# Side-chain replacements in a minibinder for lactoylglutathione lyase

The target was lactoylglutathione lyase from Pseudomonadota.

Target sequence: MLTDLGCTFHHIGIACRDLDAEQAYWEVLGYSLESPEFEDPIQRVRGRFLTGPGPRLELLAPSAEGSPVEGVLKRRTKMYHQAFETREFDRTLAALEDTGARRTAEPAPAIAFGGRRIVFLFLPNGNIIEIVEAA

Starting binder sequence: SKKLQKLIDATEDFIDKRDSQGKEAKKNLKDPSPEEKEKLIKAIVKVTKAMDAMMDAAEELAQ

Every structure and every effect on binding described here was computed, not measured.

## 1. Asn28 to Tyr

In the starting design, which served as the first reference, Asn28 on the binder's first helix only grazed target Ile42 and Pro109. With tyrosine there, predicted affinity decreased sharply. The variant had no reliable bound structure, so its contacts could not explain the drop, and the reference stayed the same.

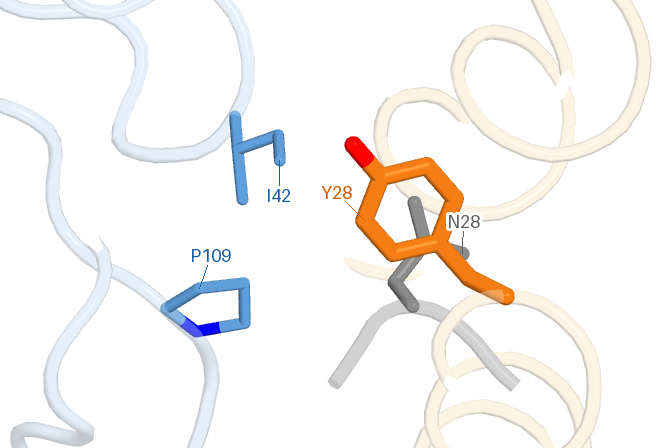
Asn28 to Tyr, overlaid on the reference pose, with the old side chain in gray, the new one in orange, and target Ile42 and Pro109 in blue. The close-ups each come from a single predicted structure, whose polar contacts are dashed; only those that persist from model to model count as bonds in the text.

## 2. Val47 to Asn

Val47, on the binder's second helix, made marginal contact with target Thr104. The asparagine variant was expected to be a weaker binder and was set aside. Its placement on the target was uncertain, leaving no evidence that the amide had found a partner in this setting.

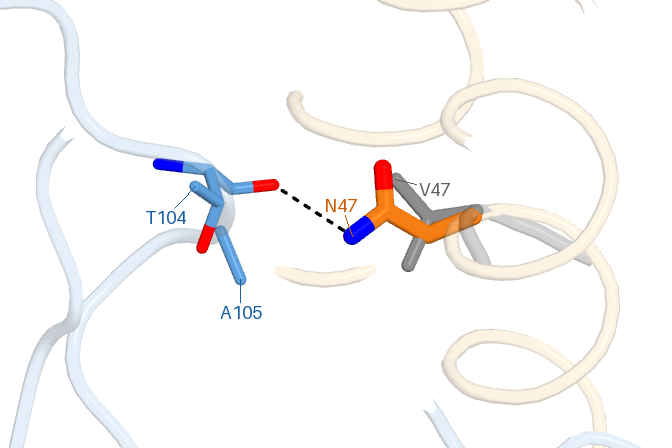
Val47 to Asn, beside target Thr104 and Ala105.

## 3. Asp56 to Leu

Binder Asp56, near the end of the second helix, formed salt bridges with target Lys74 and Arg75. The predicted effect of leucine was strongly negative, so aspartate stayed. No dependable pose emerged, but putting a hydrocarbon beside these positive side chains probably sacrificed useful charge pairing.

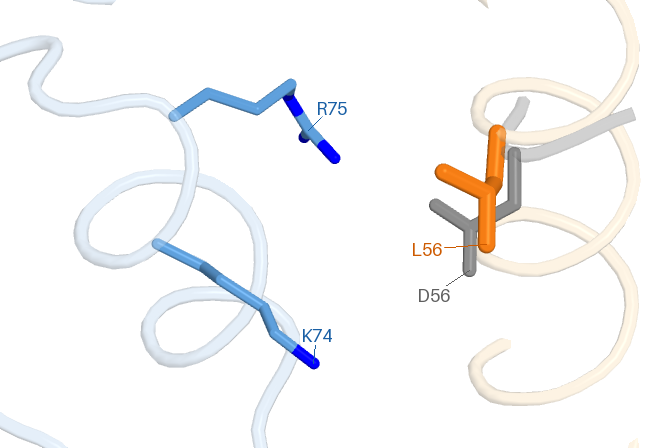
Asp56 to Leu, with target Lys74 and Arg75.

## 4. Ala25 to Phe

The methyl group of Ala25, in the binder's first helix, rested against target Ala108. Predicted affinity decreased greatly with phenylalanine, which was not kept. The complex could not be modelled with confidence; plausibly the helix lay too close to the target here to admit a ring.

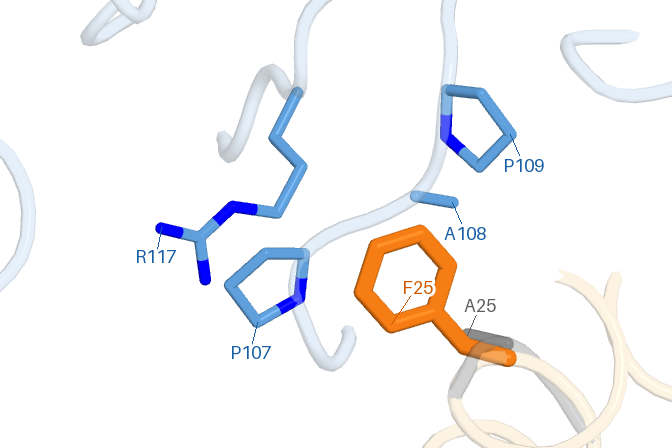
Ala25 to Phe, overlaid on the reference pose near target Pro107, Ala108, Pro109 and Arg117.

## 5. Lys49 to Tyr

Lys49, on the binder's second helix, lay against target Glu65 and formed a salt bridge with it. Tyrosine had a negative predicted effect and was dropped. Without a trustworthy pose, the cost of adding a bulky ring could not be separated from that of removing the charge.

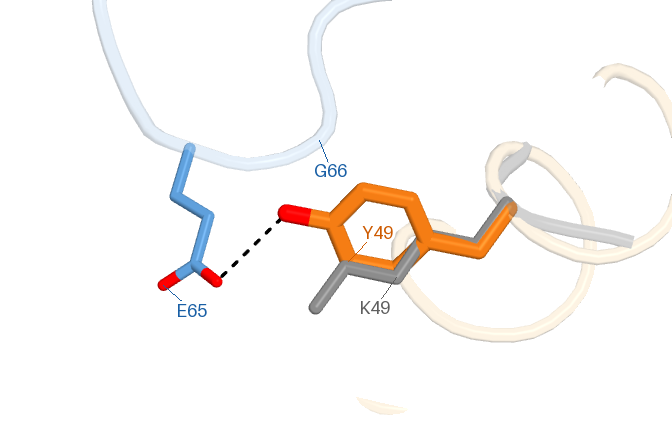
Lys49 to Tyr, next to target Glu65 and Gly66.

## 6. Ile44 to Glu and Met55 to Leu

On the binder's second helix, Ile44 touched target Ile42 and Arg44, while Met55 touched target Arg75 and Phe122. The double variant was expected to be a much stronger binder and became the reference.

Binder Glu44 still met target Ile42 and added a salt bridge to target Arg44, while Leu55 kept the methionine's partners. Elsewhere, binder Leu29 and Leu40 reached target Pro109, and binder Lys37 reached target Ile42. Binder Ile41 lost target Arg44, and binder Val45 left target Glu65 and Gly66. The new charge pair was an appealing explanation, but neither replacement was tested alone.

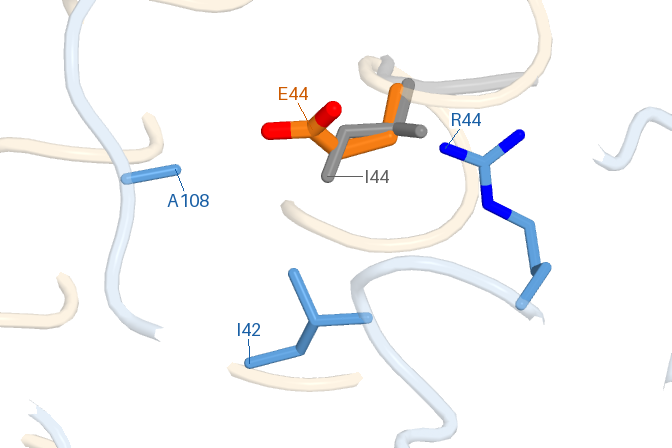
Ile44 to Glu, among target Ile42, Arg44 and Ala108.

## 7. Thr48 to Gln

In the new reference, binder Thr48, midway along the second helix, hydrogen-bonded to target Arg44 and sat against target Pro68. Glutamine caused a large decrease in predicted affinity and was discarded. No convincing pose was found, though a longer side chain may have been unable to fit where threonine did.

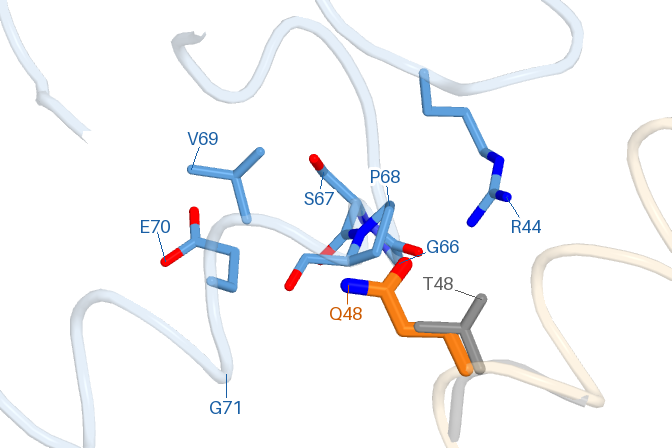
Thr48 to Gln, overlaid on the reference pose near target Arg44, Gly66, Ser67 and Pro68.

## 8. Val47 to Asn

This replacement was tried again with Glu44 and Leu55 in the binder, where Val47 brushed target Thr104 and Ala105. This time predicted affinity increased, and Asn47 joined the reference.

The amide formed a hydrogen bond to the backbone of target Thr104, which a valine side chain cannot do. The contrast with variant 2 suggested that the intervening replacements had seated the helix in a way that made this bond accessible.

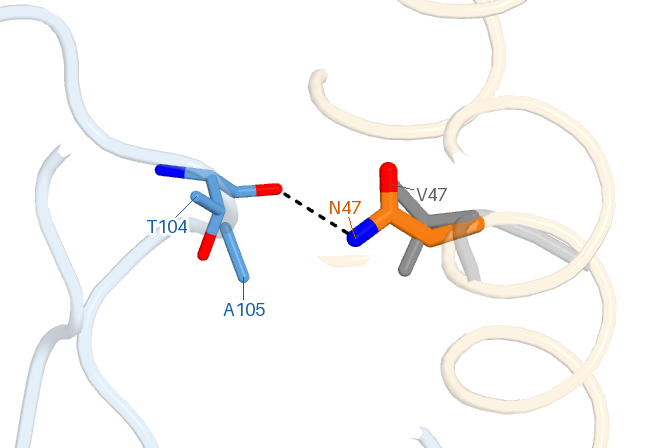
Val47 to Asn, facing target Thr104 and Ala105.

## 9. Gln21 to Met

Gln21, on the binder's first helix, lay across target Ala105 and Glu106 and hydrogen-bonded to the latter's backbone. The methionine variant was expected to be a weaker binder, so glutamine remained.

Methionine covered the same residues without the hydrogen bond, implying that shape alone was not enough against this loop. Binder Lys37 and Glu44 also lost touch with target Ile42, although a backbone hydrogen bond appeared between binder Glu44 and target Arg44.

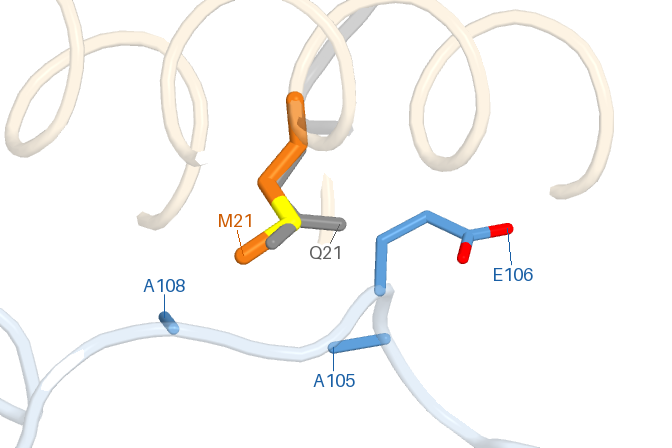
Gln21 to Met, alongside target Ala105, Glu106 and Ala108.

## 10. Glu44 to Val and Asp52 to Asn

Binder Glu44 touched target Ile42 and paired with target Arg44. Farther along the same helix, Asp52 formed salt bridges with target Lys74 and Arg75, plus a backbone hydrogen bond with the latter. The predicted effect was strongly negative, and both acids were retained.

Val44 kept only the contact with target Ile42, and Asn52 only a hydrogen bond to target Arg75. Binder Lys37, Thr48 and Glu59 also lost interactions. Removing the salt bridges probably drove the decline, though each replacement's share was unresolved.

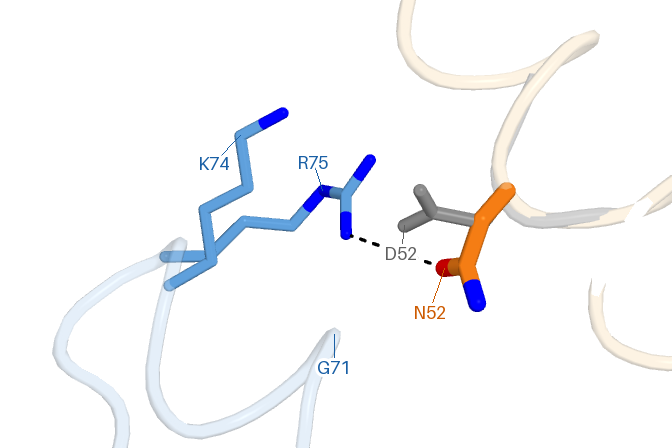
Asp52 to Asn, near target Gly71, Lys74 and Arg75.

## 11. Asn28 to Tyr and Lys49 to Asn

Binder Asn28 scarcely reached target Pro109, while binder Lys49 still paired with target Glu65. Together the replacements increased predicted affinity, and both were carried forward.

Tyr28 settled against target Ile42 and Pro109, nonpolar surfaces well suited to an aromatic ring. Asn49 gave up the salt bridge and merely skimmed target Gly66. The same tyrosine had fared poorly in variant 1, so its fit apparently depended on the rest of the binder.

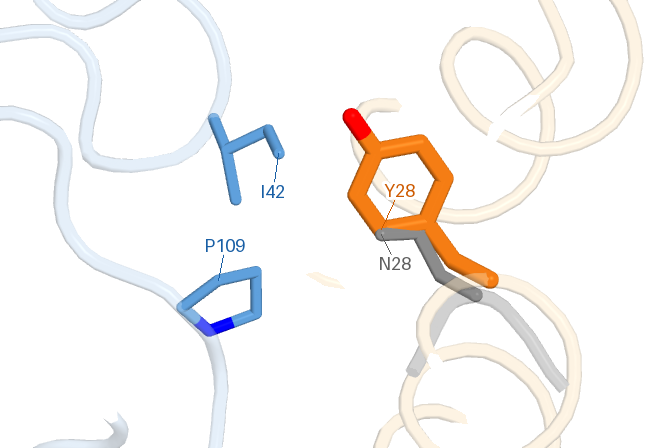
Asn28 to Tyr, with target Ile42 and Pro109.

## 12. Asn49 to Lys

Binder Asn49, in faint contact with target Gly66, was returned to lysine. Predicted affinity was essentially unchanged, and the reference kept asparagine.

Lysine regained its packing and salt bridge with target Glu65, but the attraction may have been offset by the cost of shedding water and ordering flexible side chains. This pointed to Tyr28 as the source of the gain in variant 11, and to the ring, more than the lost charge, as the trouble in variant 5.

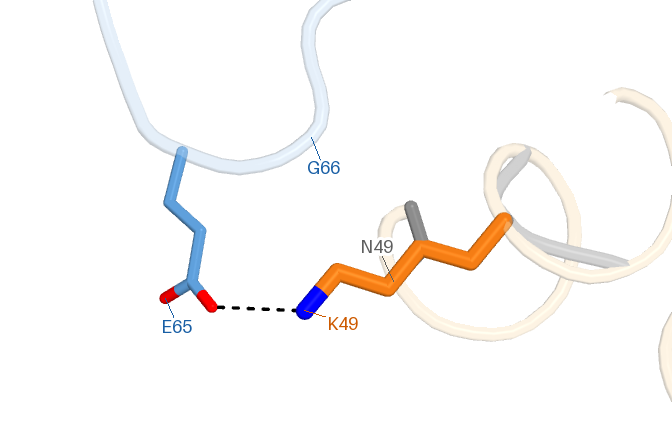
Asn49 to Lys, beside target Glu65 and Gly66.

## 13. Asp52 to Ala and Asp56 to Ser

Both binder aspartates formed salt bridges with target Lys74 and Arg75. The variant lacking them was expected to be a weaker binder and was not adopted.

Ala52 had no lasting contact, and Ser56 hardly reached target Arg75. Binder Glu59 stopped packing against that arginine, while binder Leu40 picked up target Pro109. As in variants 3 and 10, the target's basic helix seemed to prefer acidic partners.

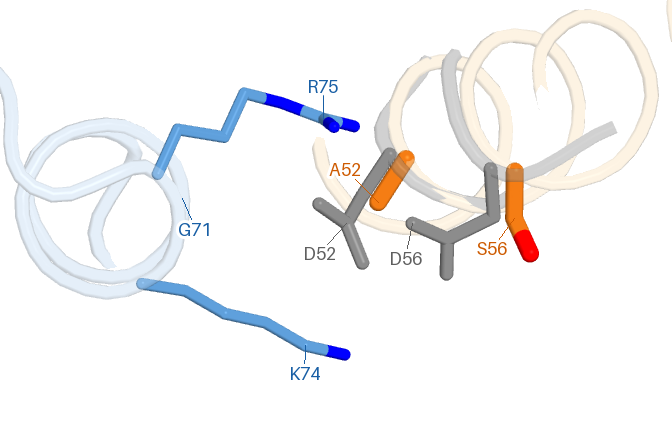
Asp52 to Ala and Asp56 to Ser, opposite target Gly71, Lys74 and Arg75.

## 14. Ala25 to Lys

Binder Ala25 still sat against target Ala108. Lysine decreased predicted affinity steeply, leaving the reference as it was.

The lysine kept that contact and hydrogen-bonded to the backbone of target Glu106, and binder Arg18 gained target Thr104. However, binder Gln21 lost its hold on target Glu106, and binder Tyr28 came off target Pro109. Taken with the phenylalanine result, this suggested that a large residue here crowded its neighbours.

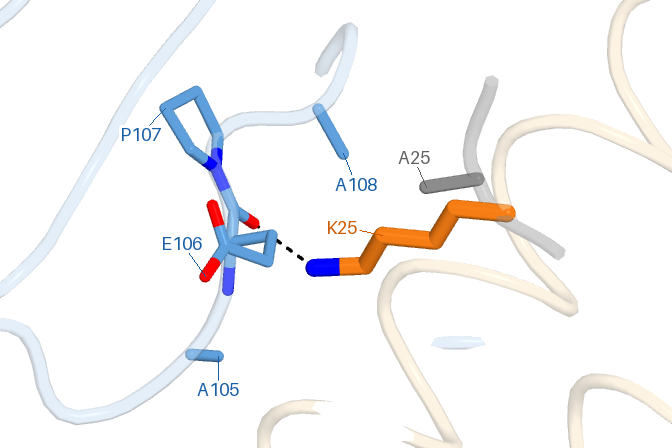
Ala25 to Lys, against target Ala105, Glu106, Pro107 and Ala108.

## 15. Thr48 to Ile

Binder Thr48 combined a hydrogen bond to target Arg44 with packing against target Pro68. The isoleucine variant was expected to be a far weaker binder and was set aside.

Isoleucine touched target Gly66 and Pro68 but offered no hydroxyl. Binder Glu44 lost target Ile42, while binder Arg18 gained target Thr104. Since polar glutamine had also fared badly, the site probably needed both small size and hydrogen bonding.

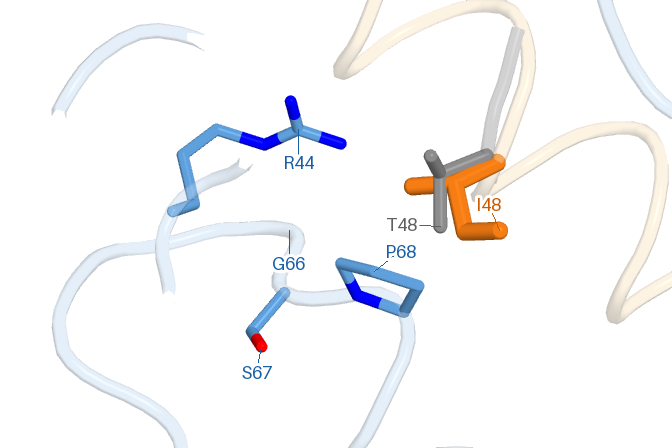
Thr48 to Ile, among target Arg44, Gly66, Ser67 and Pro68.

## 16. Leu29 to Tyr

Leu29, at the end of the binder's first helix, leaned on target Pro109 and Arg117. The predicted effect of tyrosine was negative, so leucine stayed. The ring kept both partners and added target Ala108, so the contacts did not account for the result.

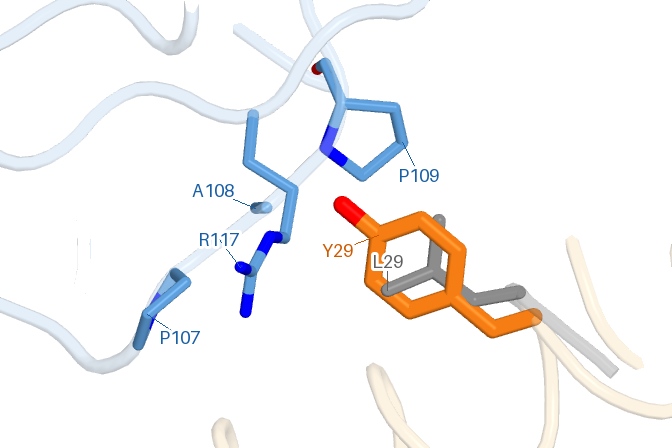
Leu29 to Tyr, near target Pro107, Ala108, Pro109 and Arg117.

## 17. Glu36 to Asn

Glu36, near the start of the binder's second helix, had no persistent contact with the target. Predicted affinity increased with asparagine, and this variant became the reference. Asn36 made no steady contact either, so any explanation, such as altered overall charge or local helix geometry, remained speculative.

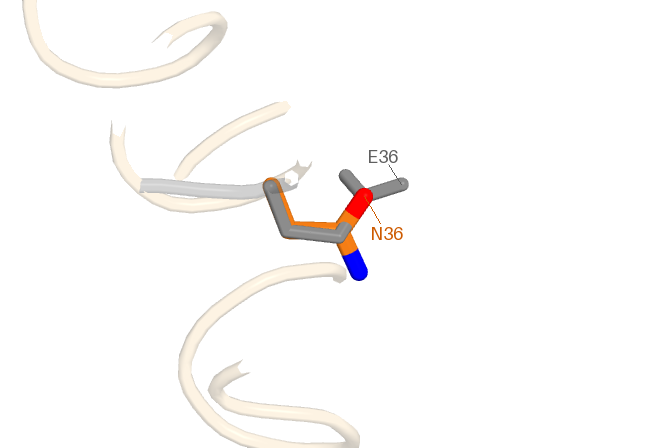
Glu36 to Asn, with no target residue near enough to be drawn.

## 18. Arg18 to Glu and Leu55 to Arg

Arg18, on the binder's first helix, touched target Arg103 and Ala105 and hydrogen-bonded to the former's backbone. Binder Leu55 lay against target Arg75 and Phe122. The pair had a large negative predicted effect, and neither replacement was kept.

No reliable complex was obtained. Glutamate could not have donated arginine's hydrogen bond, and Arg55 would have brought positive charge close to target Arg75. Either or both might have been responsible.

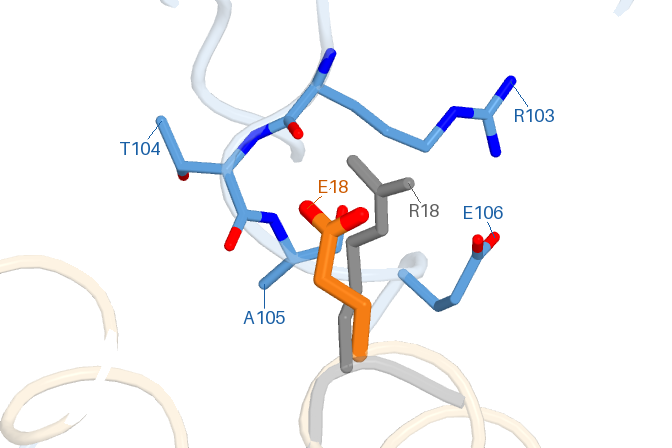
Arg18 to Glu, overlaid on the reference pose by target Arg103, Thor104, Ala105 and Glu106.

## The final design and what the predictions favored

Variant 17 was the best overall and was expected to be a much stronger binder than the start. It carried Asn28 to Tyr, Glu36 to Asn, Ile44 to Glu, Val47 to Asn, Lys49 to Asn and Met55 to Leu, and its interface was modelled with confidence.

Final binder sequence: SKKLQKLIDATEDFIDKRDSQGKEAKKYLKDPSPENKEKLIKAEVKNTNAMDAMLDAAEELAQ

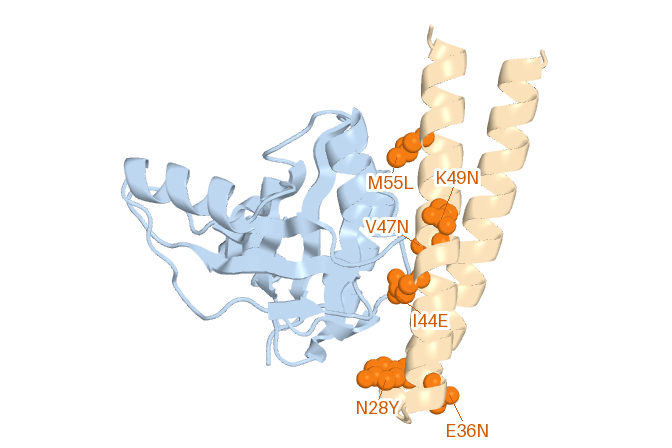
The whole final complex, with the target in pale blue, the binder in pale orange, and side chains that differ from the start as orange spheres.

On the binder's second helix, the predictions favored acids facing the target's basic residues: Glu44 opposite target Arg44, and Asp52 and Asp56 opposite target Lys74 and Arg75. Between them, compact polar side chains suited the surface, with Asn47 bonding to the backbone of target Thr104 and Thr48 to target Arg44. Nonpolar Leu55 covered target Phe122 together with binder Met51, which was never varied.

On the binder's first helix, they favored a hydrogen-bonding Gln21, a small Ala25, and Tyr28 and Leu29 around target Pro109. Binder Arg18 also bonded to the target backbone, though it was not tested alone. Tyr28 and Asn47 helped only once other replacements were in place. Binder position 49 accepted lysine or asparagine, and Asn36 was preferred without any steady contact.

The things to avoid in the binder were bulk at position 25, larger side chains at 48, tyrosine at 29 or 49, loss of the amide at 21, and removal of the acids facing target Arg44, Lys74 and Arg75.